The binder, a nanobody, covered a mostly helical face of a bacterial polymerase beta nucleotidyltransferase domain-containing protein. This face combined greasy patches of leucine, methionine, isoleucine and alanine with a glutamine, several acidic side chains and a prominent arginine. Structures and binding effects alike were computed, not measured; however plausible, they are predictions only.

Target sequence: MDVDVQTEKKMKDQIIQIATQYHLQVIYAFGSRAKDALDLIEGRIECLTSTSSDLDIGVKPERPLTVEEKVEIAIFFEDLFNVPRVDVVVIPEAPIFLALEIVTGEILYKQDATYEAEYQLYIMRRAAELIPYERVKQEMILGL
Starting binder sequence: EVQLVESGGGLVQAGGSLRLSCVASGIDFSRSFIAWYRQPPGNERDWVATIYRDLTDYADSVKGRFTVSRDNAKNTLYLQMNSLEPEDTATYYCWDFKTMIWGQGTLVTVSS

This is the structural model for those sequences.
Amino acid sequence: MDVDVQTEKKMKDQIIQIATQYHLQVIYAFGSRAKDALDLIEGRIECLTSTSSDLDIGVKPERPLTVEEKVEIAIFFEDLFNVPRVDVVVIPEAPIFLALEIVTGEILYKQDATYEAEYQLYIMRRAAELIPYERVKQEMILGL
Amino acid sequence: EVQLVESGGGLVQAGGSLRLSCVASGIDFSRSFIAWYRQPPGNERDWVATIYRDLTDYADSVKGRFTVSRDNAKNTLYLQMNSLEPEDTATYYCWDFKTMIWGQGTLVTVSS
Repeated sequence: MDVDVQTEKKMKDQIIQIATQYHLQVIYAFGSRAKDALDLIEGRIECLTSTSSDLDIGVKPERPLTVEEKVEIAIFFEDLFNVPRVDVVVIPEAPIFLALEIVTGEILYKQDATYEAEYQLYIMRRAAELIPYERVKQEMILGL
Repeated sequence: EVQLVESGGGLVQAGGSLRLSCVASGIDFSRSFIAWYRQPPGNERDWVATIYRDLTDYADSVKGRFTVSRDNAKNTLYLQMNSLEPEDTATYYCWDFKTMIWGQGTLVTVSS
């Protein structure tokens, strides 16, 4: 078996395993390294490039995660991607505009395609409805 | 440099149709996260519709009457507005979520 094909299947199987273990419904990569993380999982590249940037992972669990579970998930992705640091964000706990950044990143895992699409739209709608408030608040601060 | 330019506004009678355009430059349009907003006279800007990839979403007040779409070759976002009502009178803006840039707006007036 080709080493790249075997490695790709192993990575995808490991991601499914962690999602099942922690009841994660969706997993995203976001931020500056998101595309590279997806490319690695899809076998388009063989390793992530060296950089000082952290890898950022967003998760939607079925229920709240403990601090210990968040650390375990971060270590899992550090080992999987062979990077020194992964930041894990639990999307329901994030501020809405960070949640928006996460769901518009790269999808690494989805338990159900319909649920993922609906969750993405839910976050997008919440963010979209709040944009006018931010503009009005800035105008009030500036005296416009 | 990012720019968004709306056009296609005008005066239309109730029940009529109008198509707005938003031409974008300086962004990766095929992967952009762009929305339509509207500001009725004397009121706040309200979200109207969003398009991202193949996903669309609409405010309840326009669902079934308005359709958002895009043409990546022309870097253009469209809002097709059908069955227009006087309550649809507003200045219409496009908004890019990544760059946080507004267009200058295009006025739509729906007469009864």

Residues are numbered sequentially along each chain, so binder numbers differ from antibody schemes. In the starting model, the binder's Arg31 and Asp57 formed salt bridges with the target's Glu106 and Arg125. Its Phe33, Tyr52 and Phe97 lay against the helices, while Tyr37, Trp47, Trp95 and Trp102 covered the edge around Ala128 and Ile131. Each variant below was compared with the reference, meaning the best predicted binder so far; only a variant with higher predicted affinity replaced it.

### R53Y/F97I

Two replacements were made together. In CDR2, Arg53 lay at the margin, just within reach of the target's Ile107 and Gln120. In CDR3, Phe97 sat against Leu100, Ala127 and Ala128. The variant was a poorer predicted binder. Tyr53 found no lasting partner, and Ile97 kept only Leu100; the binder's Phe33 also lost Thr104. The smaller, non-aromatic side chain at 97 probably covered less of the greasy surface, though the two changes were not separated.

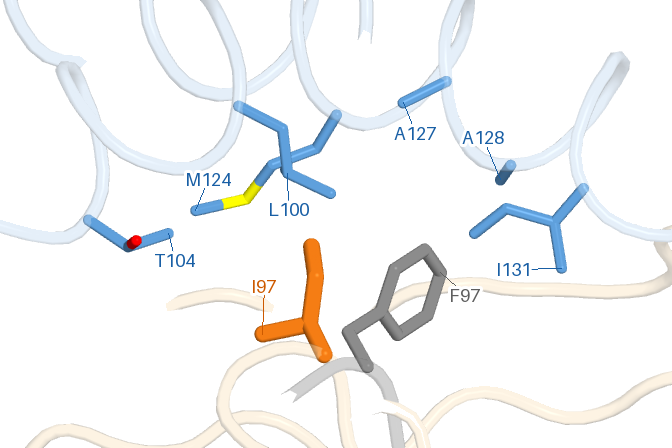
Close-up of F97I, with the old side chain in gray, the new one in orange and target residues, including Leu100, Ala127 and Ala128, in blue. Each close-up shows one of several predicted models, with close polar atoms joined by dashes; the description keeps to bonds found in a majority of the models.

### T56S

Thr56, in CDR2, came only marginally close to the target's Leu121. Its replacement by serine removed one methyl group. Predicted affinity was essentially unchanged. Ser56 stayed just as marginal, while elsewhere Trp47 gained contact with Glu129 and Asp60 formed a salt bridge with Arg125. The likeliest reading is that a small change at the rim mattered little, and the extra contacts brought no visible benefit.

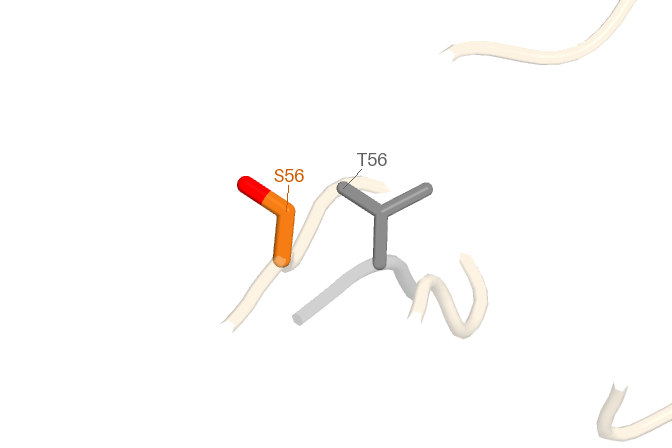
Close-up of T56S, where no target residue is close enough to be drawn.

### L55H/D57Y

Both replacements fell in CDR2. Leu55 rested on the target's Ala117, and Asp57 held Arg125 through a salt bridge. The predicted effect was strongly negative. The model no longer placed the binder reliably, so new contacts cannot be read. Tyrosine lacks the negative charge that aspartate offered Arg125, which may have contributed, but the share of each replacement is unknown.

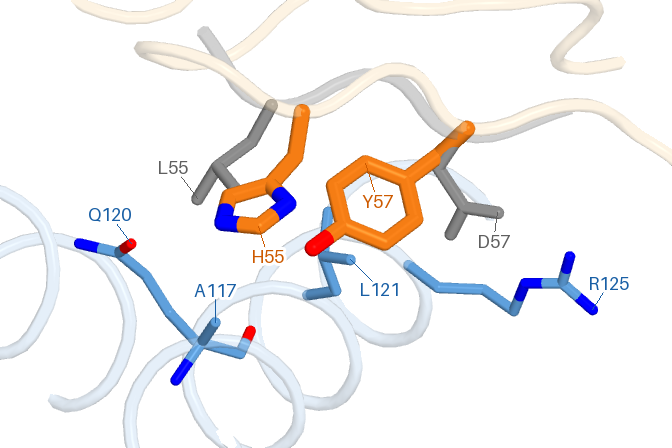
Close-up of L55H and D57Y laid onto the earlier design's pose, with target residues Ala117, Gln120, Leu121 and Arg125.

### L55W/D57Q

The same two positions were changed again, starting from Leu55 on Ala117 and Asp57 paired with Arg125. This time predicted affinity held level. Trp55 moved onto Leu121, and the side chain of Gln57 hydrogen-bonded to that residue's backbone. The binder's Asp60 took up a salt bridge with Arg125, while Arg31 lost its own with Glu106. The new polar and greasy contacts may have offset those given up.

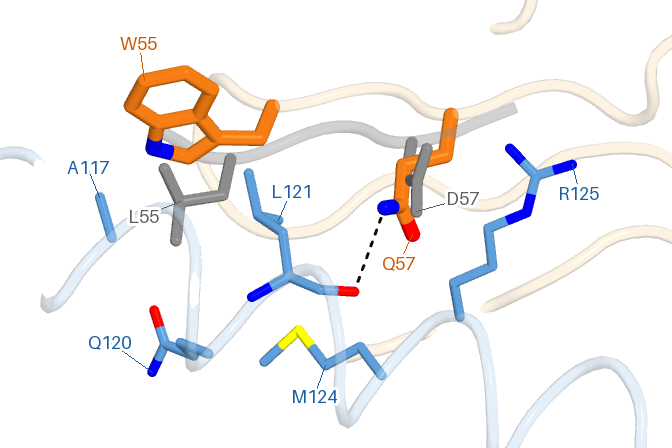
Close-up of L55W and D57Q, with target residues Ala117, Gln120, Leu121, Met124 and Arg125.

### L55F

Here Leu55, still resting on Ala117, was replaced alone. The variant was a poorer predicted binder, even though Phe55 kept Ala117 and added Leu121. The contacts do not explain the fall. They do show that a larger greasy side chain with more neighbors is not automatically an improvement.

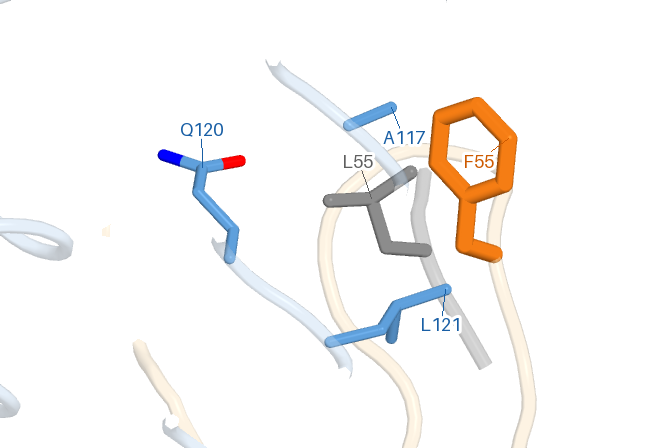
Close-up of L55F, with target residues Ala117, Gln120 and Leu121.

### R31K/T56S

Arg31, in CDR1, formed a salt bridge with the target's Glu106; Thr56 again sat at the margin near Leu121. With both replaced, the predicted effect was close to neutral. Lys31 kept the positive charge but made no steady contact, and Ser56 remained peripheral. The salt bridge to Glu106 therefore seems to have contributed little to predicted binding, although the paired change leaves some doubt.

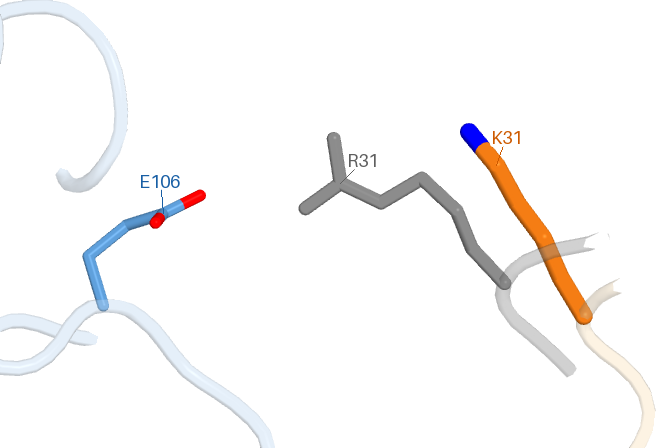
Close-up of R31K, with target residue Glu106.

### R53I/L55R

Two CDR2 residues were replaced: Arg53, marginally close to Ile107 and Gln120, and Leu55, resting on Ala117. Predicted affinity rose, and the variant became the reference, carrying both changes forward. Arg55 formed a salt bridge with the target's Glu116, hydrogen-bonded to Gln120 and still lay against Ala117. Ile53 had no steady contact. The positive charge at 55, facing an acidic residue, is a reasonable explanation, but R53I was never tested apart from it.

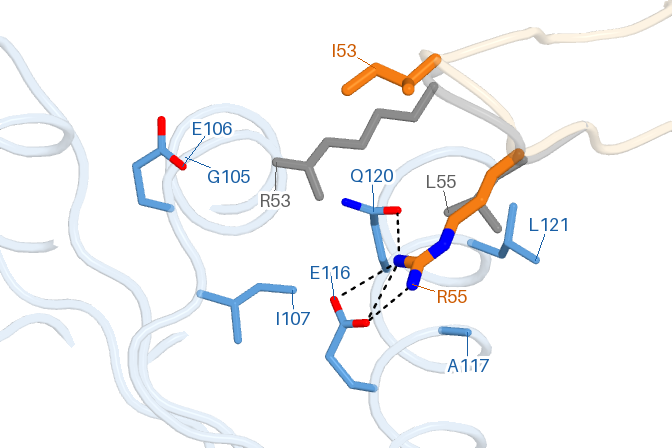
Close-up of R53I and L55R, with target residues including Glu116, Ala117 and Gln120.

### F33Y/R55K

Phe33, in CDR1, lay against Leu100, Thr104 and Met124, while the newly acquired Arg55 held Glu116, Gln120 and Ala117. Replacing both gave a poorer predicted binder. Tyr33 gained a hydrogen bond to Gln120 but lost Leu100. Lys55 came only loosely near Glu118, the whole pose shifted, and Tyr52 lost its hydrogen bond to the backbone of Thr104. Lysine carries the same charge as arginine but has fewer groups for hydrogen bonding, which may be part of the reason; the pairing prevents a firm assignment.

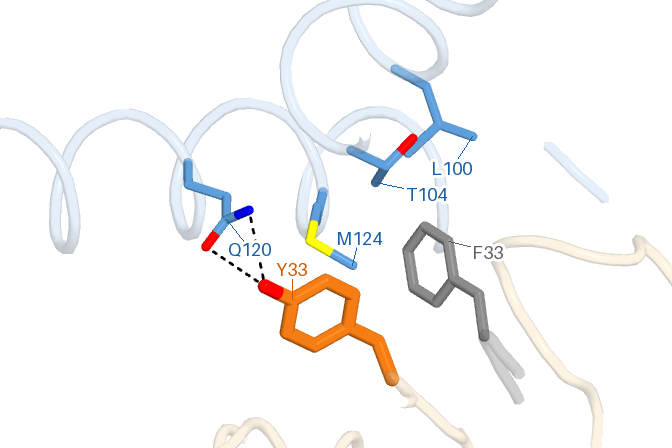
Close-up of F33Y, with target residues Leu100, Thr104, Gln120 and Met124.

### R31E

Arg31, still paired with the target's Glu106, was replaced by a residue of opposite charge. Predicted affinity stayed about level. Glu31 formed a salt bridge with a different target residue, Lys35, and Phe33 lost its contact with Thr104. One charge pair seems to have stood in for another at this edge.

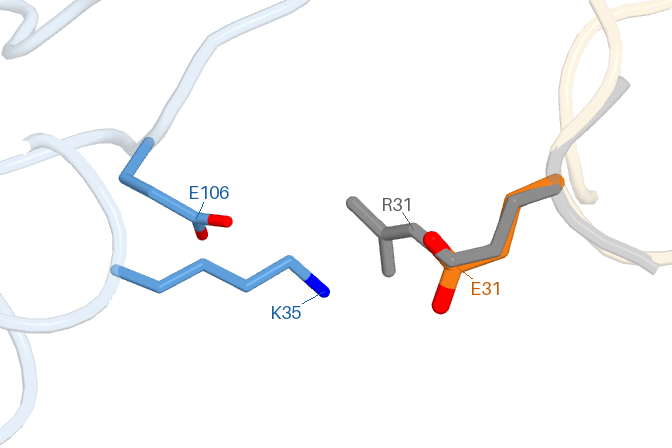
Close-up of R31E, with target residues Lys35 and Glu106.

### F97W

In the reference, the binder's Phe97 lay against the target's Leu100, Ala127, Ala128 and Ile131. Exchanging it for the larger tryptophan made no clear difference to predicted affinity. Trp97 touched Leu100 and the target's own Phe97, giving up the alanines and Ile131; the binder's Phe33 again lost Thr104. Another broad aromatic side chain apparently found enough greasy surface to compensate.

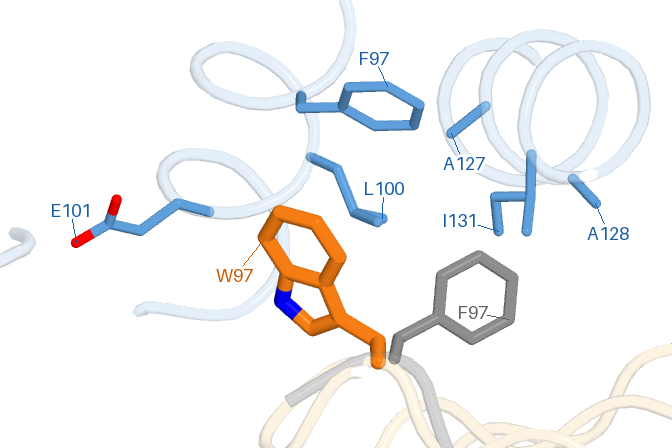
Close-up of F97W, with target residues including Phe97, Leu100, Ala127, Ala128 and Ile131.

### F33L

Phe33, which lay against Leu100, Thr104 and Met124, was replaced alone by leucine. The variant was a better predicted binder and became the reference. Leu33 kept Leu100 and Met124 but not Thr104. A compact, flexible aliphatic side chain may simply suit these two greasy neighbors better, and the lost contact was evidently not essential to the prediction.

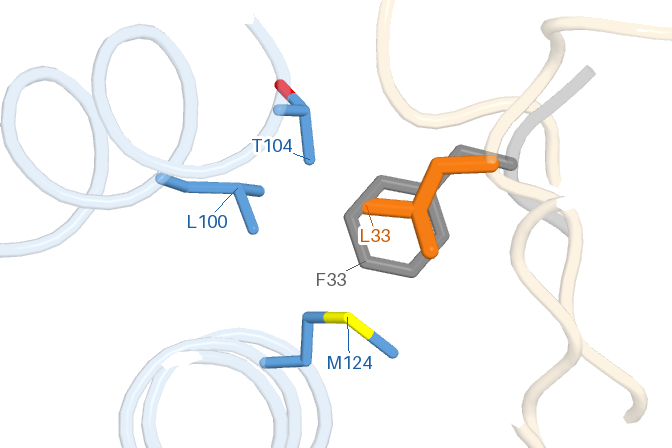
Close-up of F33L, with target residues Leu100, Thr104 and Met124.

### T50S/F97V

Thr50, in CDR2, came marginally close to Met124 and Ala128, while Phe97 covered Leu100, Ala127, Ala128 and Ile131. With both replaced, predicted affinity fell sharply. Ser50 stayed peripheral, and Val97 retained only Leu100. The loss of greasy, aromatic bulk at 97 is the likelier cause, in keeping with the poorer result when isoleucine stood there, but T50S was not tested separately.

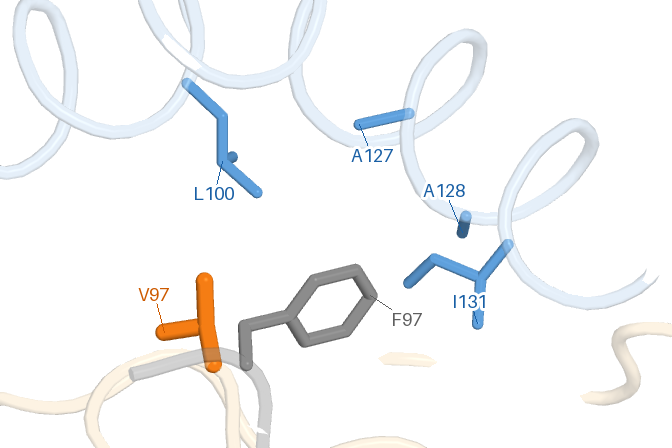
Close-up of F97V, with target residues Leu100, Ala127, Ala128 and Ile131.

### T99S

Thr99, in CDR3, had no steady contact with the target, and serine differs from it by one methyl group. Predicted affinity did not move appreciably. Ser99 made no steady contact either, so a neutral result is unsurprising.

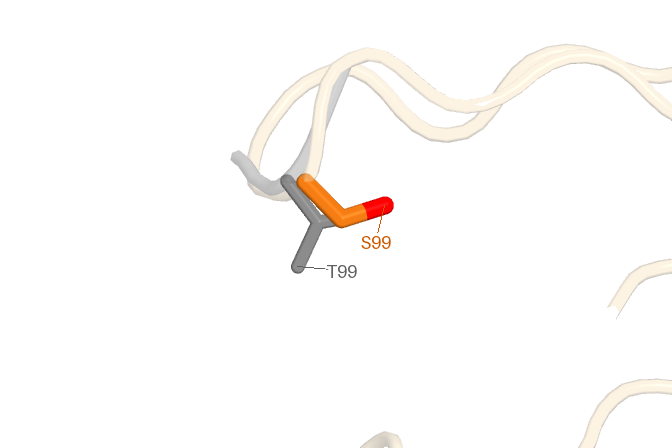
Close-up of T99S, where no target residue is close enough to be drawn.

### Y52L/D57Y

Tyr52, in CDR2, touched Thr104, Gln120 and Met124, and its side chain hydrogen-bonded to the backbone of Thr104. Asp57 formed the salt bridge with Arg125. Replacing both was strongly unfavorable in the prediction, and no dependable placement of the binder emerged, so its contacts cannot be described. Leucine cannot make tyrosine's side-chain hydrogen bond, and tyrosine cannot supply aspartate's charge; either loss, or both, could be responsible.

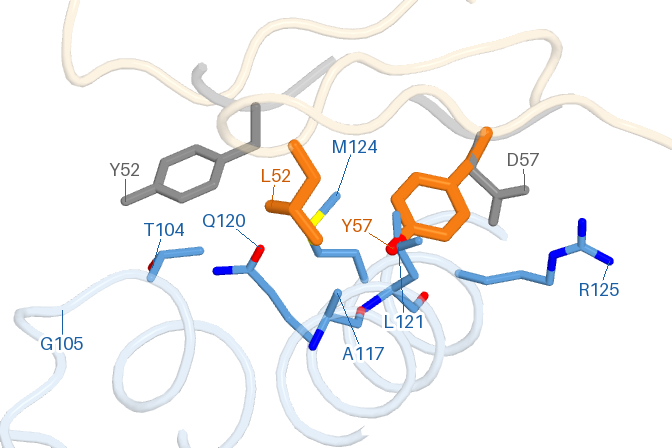
Close-up of Y52L and D57Y laid onto the earlier design's pose, with target residues including Thr104, Gln120, Met124 and Arg125.

### L33I/R55H

Leu33 lay against Leu100 and Met124; Arg55 held Glu116 and Gln120 and rested on Ala117. Once both were replaced, the variant was a far poorer predicted binder. Ile33 kept only Met124, and His55 touched Ala117 and Leu121 without a salt bridge or hydrogen bond. Arg31 also lost Glu106, and Tyr52 lost the backbone of Thr104. The weaker polar grip at 55 probably counted, but the share due to L33I is unknown.

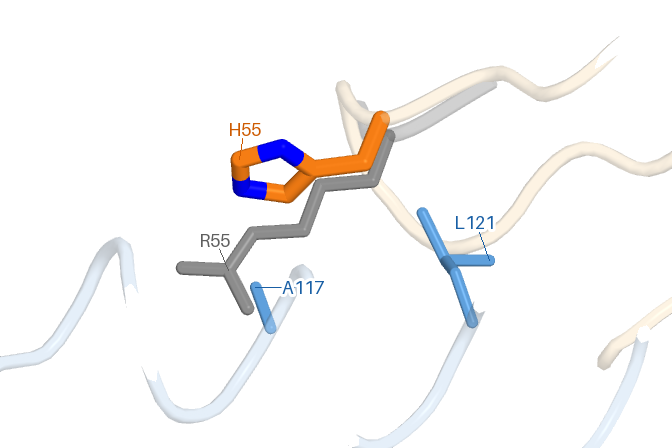
Close-up of R55H, with the old binder laid onto the new pose and target residues Ala117 and Leu121.

### Y52D/Y58F

Tyr52 made the contacts described above, while Tyr58 used its own backbone to hydrogen-bond to Arg125. The double replacement brought a large drop in predicted affinity. Asp52 only grazed Gln120 and Leu121, Phe58 had no steady contact, and the pose shifted, costing Leu33 its hold on Leu100 and Arg55 its hydrogen bond to Gln120. A short, charged side chain is a poor substitute for an aromatic one beside Met124, which may explain much of the fall, though Y58F was not isolated.

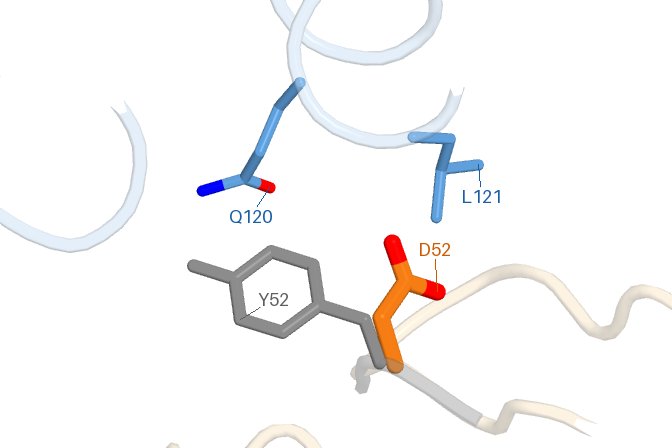
Close-up of Y52D, with the old binder laid onto the new pose and target residues Gln120 and Leu121.

### I34V

Ile34, in CDR1, made no steady contact with the target. Valine, slightly smaller, left predicted affinity about where it was. Val34 was equally remote, and the only recorded loss was Phe97's contact with Ala127. A conservative change away from the interface would be expected to have little effect.

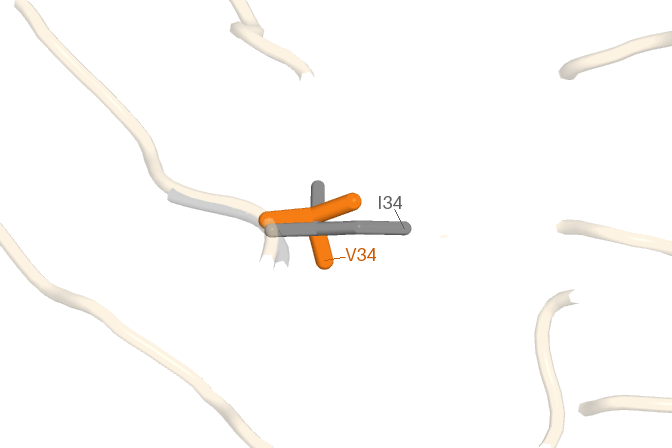
Close-up of I34V, where no target residue is close enough to be drawn.

### The best design and what the target favors

The best predicted binder was the starting nanobody carrying R53I, L55R and F33L. Its predicted affinity was far higher than that of the start.

Final binder sequence: EVQLVESGGGLVQAGGSLRLSCVASGIDFSRSLIAWYRQPPGNERDWVATIYIDRTDYADSVKGRFTVSRDNAKNTLYLQMNSLEPEDTATYYCWDFKTMIWGQGTLVTVSS

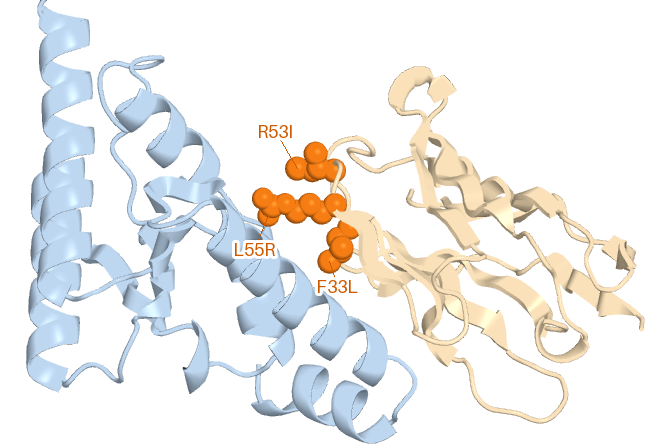
The whole final complex, with the target in pale blue, the binder in pale orange and the side chains that differ from the start shown as orange spheres.

The predictions favor a binder that pairs greasy contacts with well-placed polar ones. At position 33, leucine suited Leu100 and Met124 best; tyrosine and isoleucine appeared only in poorer pairs. Position 97 favored a broad aromatic side chain, phenylalanine or tryptophan, and both variants with a smaller aliphatic one there fell.

Position 55 favored arginine, which reached Glu116 and Gln120, although its gain came together with R53I. Phenylalanine alone was unfavorable there, and lysine and histidine offered no adequate stand-in within their pairs. Tyrosine at 52 is best kept, since both variants lacking it fell sharply. Aspartate at 57 answers Arg125; tyrosine there is best avoided, whereas glutamine was tolerated alongside L55W. Both warnings rest on paired changes.

Position 31 was forgiving, even to a reversed charge, and small changes at 34, 56 and 99 hardly mattered. Tyr37, Trp47, Trp95 and Trp102 were never varied, so their contacts with the Ala128 and Ile131 edge suggest a role without proving one.